Interface variants of an antibody Fv against the BAZ1A bromodomain

The starting design was an antibody Fv whose heavy chain (HC) and light chain (LC) were modelled against a patch of loops and adjoining helices on the bromodomain of BAZ1A (UniProt Q9NRL2). All structures and binding effects described here were computed, and none was measured.

Target: GGVHELSAFEQLVVELVRHDDSWPFLKLVSKIQVPDYYDIIKKPIALNIIREKVNKCEYKLASEFIDDIELMFSNCFEYNPRNTSEAKAGTRLQAFFHIQAQKL

Starting design: VH: QVQLQESGPGLVKPSQTLSLTCTVSGYSISSGDYWHWIRQHPGKGLEWIGSIHASGDTDYNPSLKSLVTISADTSKNQFSLKLSSVTAADTAVYYCARTDYEMGIFRLGLDVWGQGTTVTVSS VL: DIQMTQSPSSVSASVGDRVTITCKASQSIRAHVAWYQQKPGKAPEPLIYDASSLQSGVPSRFSGSGSGTDFTLTISSLQPEDFATYYCQQWWATPYTFGQGTKLEIK

The predicted pose of the binder on its target:
Amino acid sequence: GGVHELSAFEQLVVELVRHDDSWPFLKLVSKIQVPDYYDIIKKPIALNIIREKVNKCEYKLASEFIDDIELMFSNCFEYNPRNTSEAKAGTRLQAFFHIQAQKL
Amino acid sequence: QVQLQESGPGLVKPSQTLSLTCTVSGYSISSGDYWHWIRQHPGKGLEWIGSIHASGDTDYNPSLKSLVTISADTSKNQFSLKLSSVTAADTAVYYCARTDYEMGIFRLGLDVWGQGTTVTVSS
Amino acid sequence: DIQMTQSPSSVSASVGDRVTITCKASQSIRAHVAWYQQKPGKAPEPLIYDASSLQSGVPSRFSGSGSGTDFTLTISSLQPEDFATYYCQQWWATPYTFGQGTKLEIK
């Protein structure tokens, strides 16, 4: 994507970070606090990593950016049962993301 | 300073609907956070009834799911509990409470509580 | 539902004592535990969130620890105002269940 597309990715990531339900996704899950997480989740990702990739212009297509954000949610739902606090936050943030992504 | 105050009838007959309101002052319920109902049984201790998020989404204790409704009235800065078909087992002190958010930090807990209101279910 | 089992049910202690209250979850709940203090005739008040984080205004003599299934609340030097009932609550999954409480009484 062009400069306009990269600016849009940055704006969307900022909106996600500022959302109340972003707390499970800000940084990678701690292996110390959740020892089995990386046994189950093979492609870990978080908003801070996605934001860094935007800043380094590592996304060439909008689909690559969208795929990383969807991976973030998919990891959440794979590890966490749906009645957990993390999964409930993920459901709400993903819905917000889908609305914002339509504006890309 | 955020304050919560419960209101509603103290005596309810069996099979009727218990209706309580929590009035929030010093903070707008439409701005965010989670808003909860908790009850304290004389013999069973504390029980989480359910919650409503500023978006309108609700979560209920499965043991009460078909009997409980939590709703919000943002124009009055209130949220409410309705519990249908009450029995003596629903006698308790009922509290409203808040879970606070801070810019991507979800503080797992109830940081503000109302004073509580006693509800007795008796014929 | 996740059961939260507190122990002891009651404890008698003197001012200045170190008191430890435990809470055990029926399954792993990470660090998703809150602790509350309740004095007679009053609503519970927050002490600890996320297992070990002190709520604003809570004295530093209170501390929390644990992860997984085993959690503790410690009062390092008991004060007269600490005689109360203490509850843990899990925040891993709905319903957000409480422990049965621990009553801390003056000896």

Residues are numbered sequentially along each chain. LC CDR3 lay along target N83, T84 and S85, held partly by backbone hydrogen bonds, while LC CDR1 met target V34 and E86. HC CDR2 formed salt bridges with target K88 and R92, HC CDR1 reached target D21 and R92, and HC CDR3 covered target R18, D20, D21 and W23. Each mutant was made from, and compared with, the best design up to that point, called the working design.

The first mutant was LC R30H/W92V. LC R30 had rested against target V34 and formed a salt bridge with E86, while LC W92 had touched target T84 and shared a backbone hydrogen bond with S85. The mutant was predicted to bind much more weakly, and it could not be placed reliably on the target. Losing the charge pair, the aromatic surface or both may have been responsible.

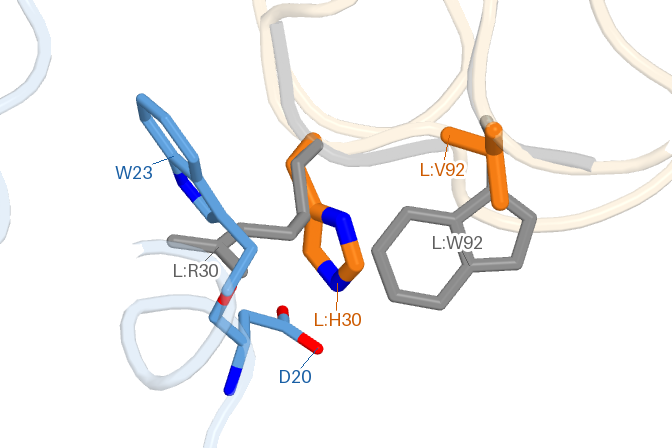
LC R30H/W92V near target D20 and W23, with the previous binder overlaid on the new pose; old side chains are gray, new ones orange and target residues blue. Each close-up shows one of several predicted models, with close polar atoms joined by dashes; the description keeps to bonds found in a majority of the models.

LC W92Q/A93N replaced the same tryptophan together with its neighbour, an alanine that sat against target N83 and T84. Predicted binding was again far weaker. No dependable pose emerged, so the new contacts were unknown. Two polar amides may have suited this closely fitted loop poorly, but their effects could not be separated.

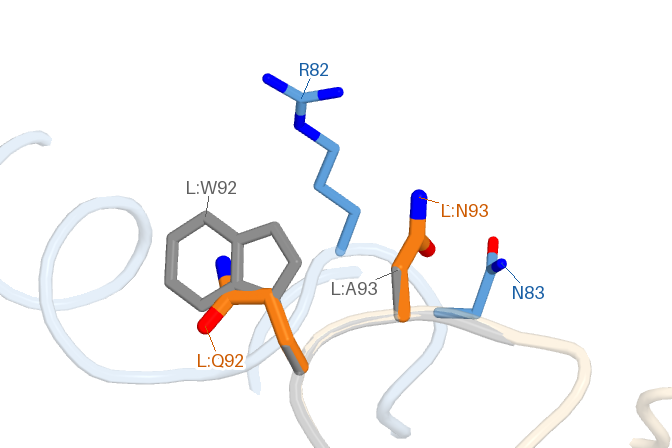
LC W92Q/A93N with target R82 and N83, the previous binder overlaid on the new pose.

HC Y34R removed a tyrosine that hydrogen-bonded to target D21 and R92 and lay against the latter. This mutant was predicted to bind about as tightly as the working design and was not kept. The Fv adopted a different pose, in which the arginine hydrogen-bonded to target S85, so the result did not show that the two side chains could do the same job.

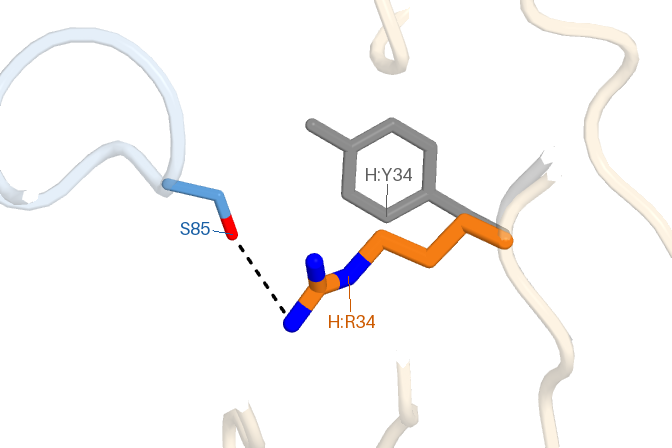
HC Y34R with target S85, the previous binder overlaid on the new pose.

LC H32Y/W92Y put tyrosines in place of the histidine that touched and hydrogen-bonded to target E86 and the tryptophan beside target T84. The pair was predicted to bind more tightly and became the working design. LC Y32 kept both interactions with target E86, and LC Y92 kept the packing on target T84 and the backbone bond to S85. The unchanged contacts did not explain the gain, and neither change could be credited alone.

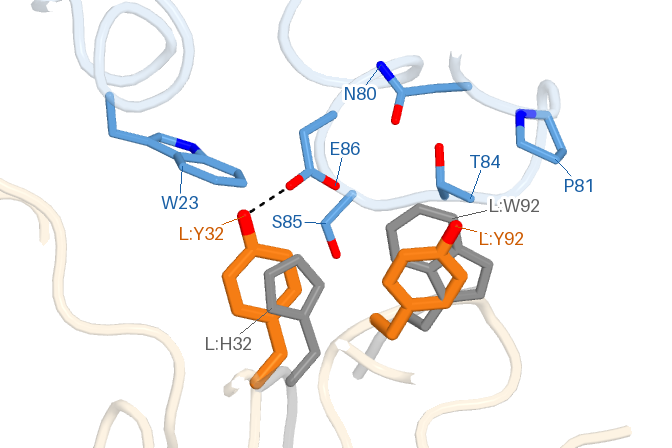
LC H32Y/W92Y among target residues including T84, S85 and E86.

HC D59R reversed the charge of an aspartate that lay against target K88 and formed a salt bridge with it. Much weaker binding was predicted, and the model found no convincing placement for the Fv. A long, positive side chain facing a lysine probably turned an attraction into a repulsion.

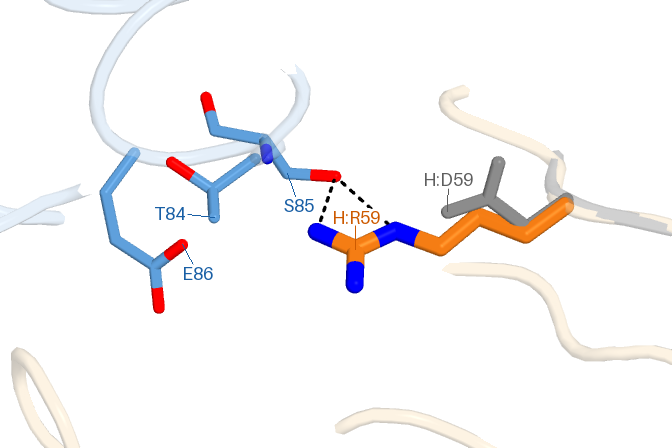
HC D59R with target T84, S85 and E86, the previous binder overlaid on the new pose.

In HC F106M, a flexible side chain replaced the CDR3 ring that rested on target W23. The mutant was predicted to bind more weakly. Methionine still reached target W23 and also touched S85, but the surrounding contacts shifted. HC Y101 gained hydrogen bonds to the backbone of target D20 and D21, whereas HC Y34 lost its bond to target D21 and its packing on R92. A flat, rigid ring may have seated the loop better against the tryptophan.

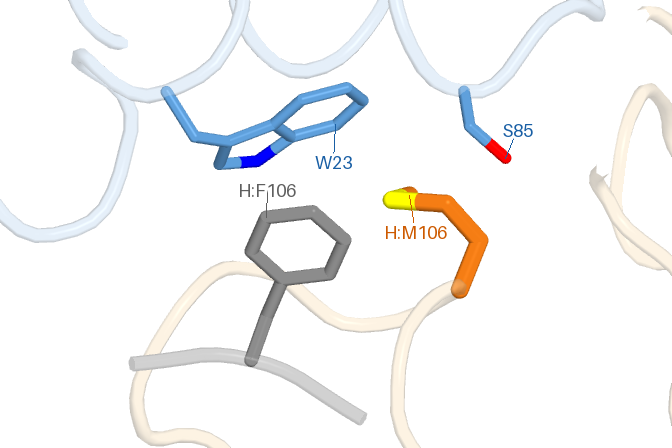
HC F106M with target W23 and S85, the previous binder overlaid on the new pose.

HC D33N neutralised a CDR1 aspartate whose backbone hydrogen-bonded to target D20 in the working design. Predicted binding was essentially unchanged, and the aspartate stayed. Asparagine made the same bond, as expected of a main-chain contact. Removing the negative charge near target D20 was apparently not enough to help.

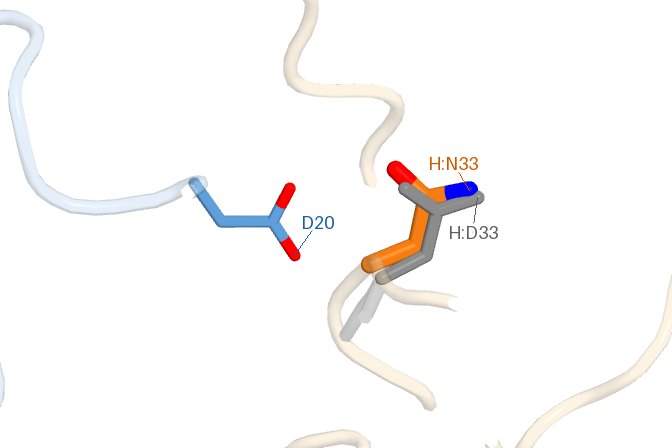
HC D33N beside target D20.

HC D33Y gave the same position, still linked to target D20 only through its backbone, a large aromatic side chain. This mutant was predicted to bind much more tightly and was carried forward. The tyrosine lay against target D20 and D21 and hydrogen-bonded to D21 and W23. Nearby, HC H53 gained packing and a hydrogen bond with target R92, while HC Y34 gave up its packing there and its bond to target D21. Since asparagine had made no difference, the gain probably came from the reach of the ring and its hydroxyl more than from the loss of charge.

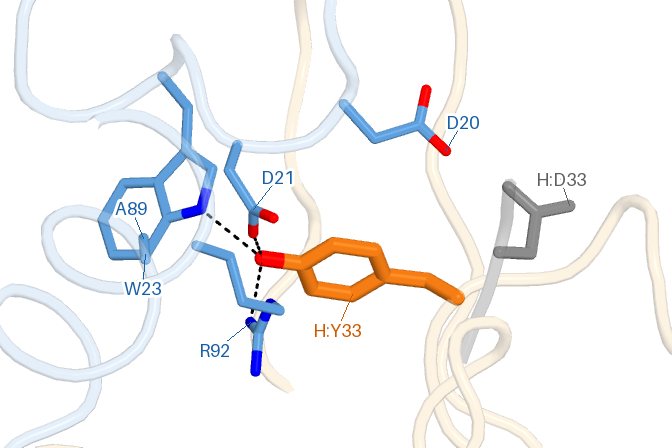
HC D33Y among target D20, D21, W23, A89 and R92.

LC A31R lengthened a CDR1 residue that had no consistent contact with the target. The prediction was for neither tighter nor weaker binding, so the change was set aside. The arginine only grazed target Q33, which suggested that its long, mobile side chain found little to hold.

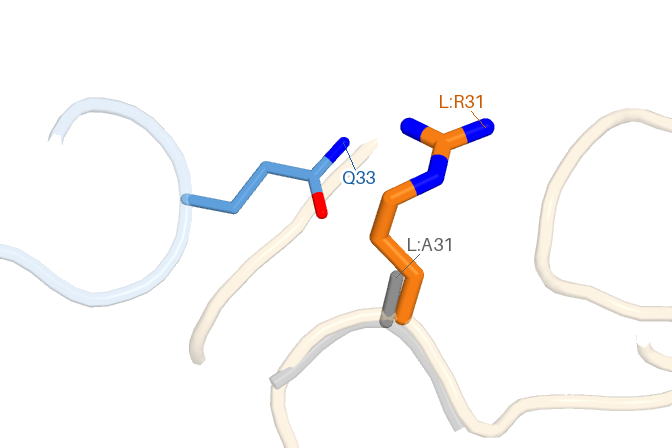
LC A31R beside target Q33.

LC T94Y replaced a threonine that touched target K88 and hydrogen-bonded to target N83 through both its backbone and its hydroxyl. The result was far weaker predicted binding. Tyrosine kept the backbone bonds and lay against target N83 and K88, but the side-chain bond to the N83 backbone disappeared. HC D59 also lost its packing on target K88, although HC D57 gained salt bridges to target K88 and R92. The ring probably crowded the lysine and carried its hydroxyl too far out to stand in for that of threonine.

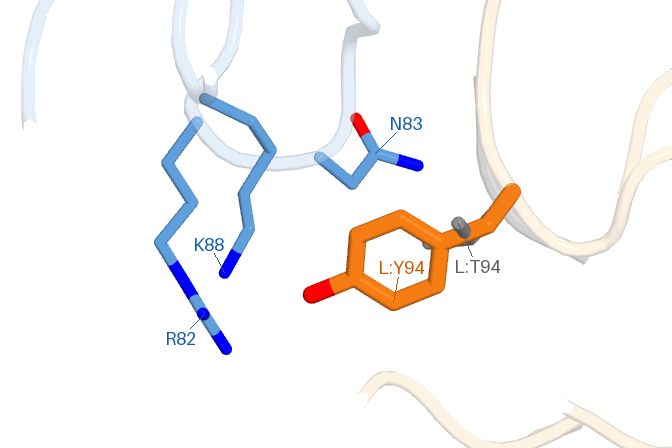
LC T94Y with target R82, N83 and K88.

LC A31T placed a short, branched side chain where alanine had made no lasting contact. Tighter binding was predicted, and the change joined the working design. The threonine settled against target Q33, with no contacts gained or lost elsewhere. It seemed large enough to close a gap left by alanine while being less mobile than arginine.

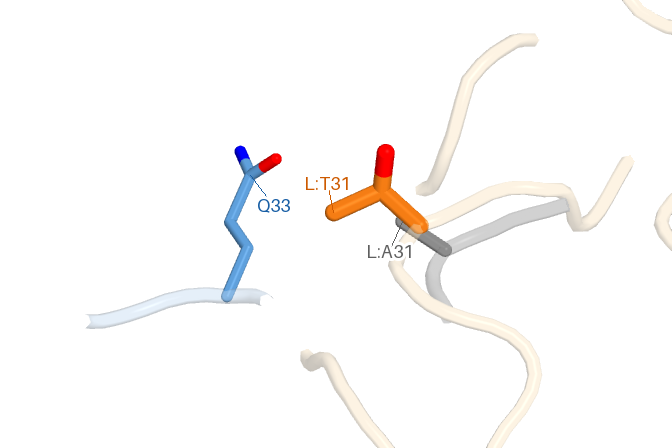
LC A31T beside target Q33.

LC A93H enlarged the alanine tucked against target N83 and T84. The mutant was predicted to bind much more weakly. Its pose was too uncertain to assign contacts, but an imidazole ring probably did not fit where the two backbones ran so close together. Limited room here could also have contributed to the result for LC W92Q/A93N.

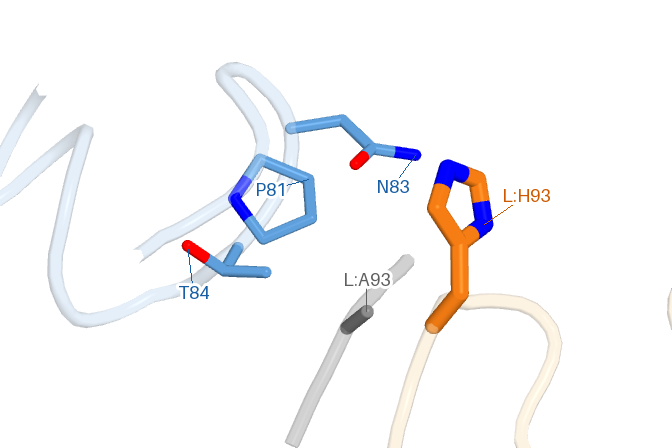
LC A93H with target P81, N83 and T84.

LC T94S kept the hydroxyl but removed the methyl group of the threonine that contacted target N83 and K88. Binding was predicted to weaken. Serine retained the backbone bonds to target N83, yet lost both the side-chain bond and the packing on target K88. Across the interface, HC Y33 lost its packing on target D20 and its bonds to D21 and W23. The methyl group may have both supplied packing and oriented the hydroxyl, a combination that neither serine nor tyrosine reproduced.

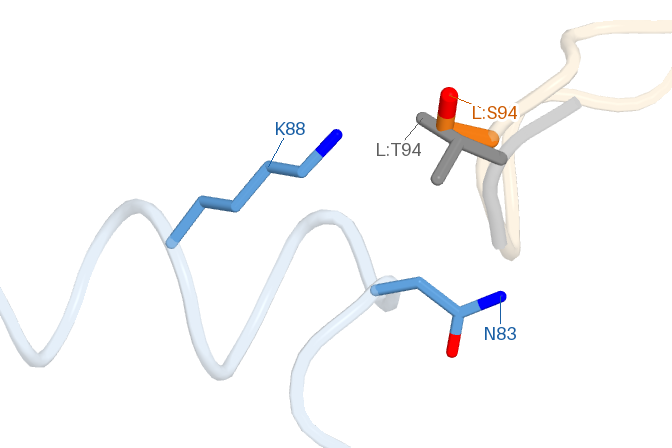
LC T94S with target N83 and K88.

HC D59S substituted a small, neutral residue for the aspartate paired with target K88. This mutant was predicted to bind far more weakly. A hydrogen bond to the lysine replaced the salt bridge and packing, and HC Y33 again lost contacts with target D20, D21 and W23. Together with HC D59R, the result suggested that this position needed a negative charge and that polarity alone was insufficient.

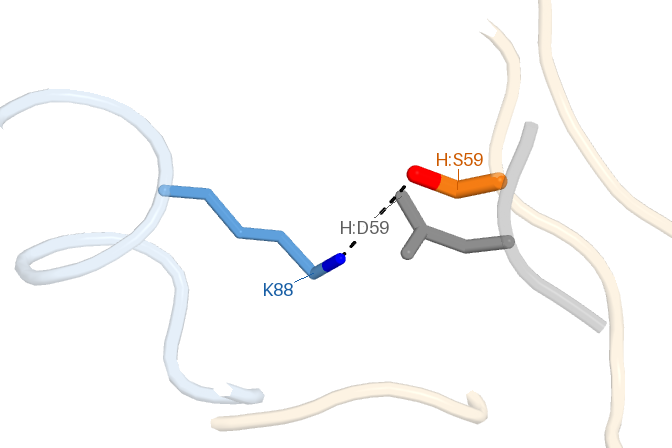
HC D59S beside target K88.

The best design of the series carried HC D33Y and LC A31T/H32Y/W92Y. Its interface was modelled with confidence, and it was predicted to bind much more tightly than the starting design.

Final design: VH: QVQLQESGPGLVKPSQTLSLTCTVSGYSISSGYYWHWIRQHPGKGLEWIGSIHASGDTDYNPSLKSLVTISADTSKNQFSLKLSSVTAADTAVYYCARTDYEMGIFRLGLDVWGQGTTVTVSS VL: DIQMTQSPSSVSASVGDRVTITCKASQSIRTYVAWYQQKPGKAPEPLIYDASSLQSGVPSRFSGSGSGTDFTLTISSLQPEDFATYYCQQWYATPYTFGQGTKLEIK

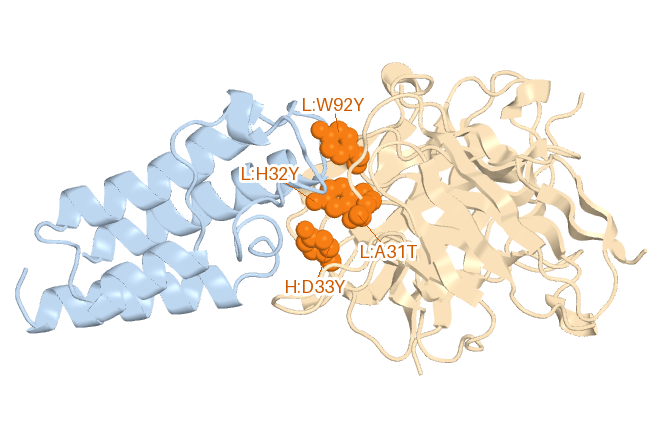
The whole final complex, with the target pale blue, the binder pale orange and the side chains that differ from the start shown as orange spheres.

Overall, the predictions favored a binder that fitted LC CDR3 closely along target N83 to S85, with an aromatic residue at LC 92, a small alanine at LC 93 and threonine at LC 94. They favored aspartate at HC 59 opposite target K88, tyrosine at HC 33 reaching target D20, D21 and W23, and phenylalanine at HC 106 against that tryptophan. Threonine at LC 31 suited target Q33. Tyrosines at LC 32 and 92 were favored as a pair, and the best design retained the salt bridge from LC R30 to target E86, although that residue was never changed alone. The changes to avoid were a neutral or positive residue at HC 59, added bulk at LC 93, a larger or smaller substitute for LC T94, and loss of the ring at HC 106.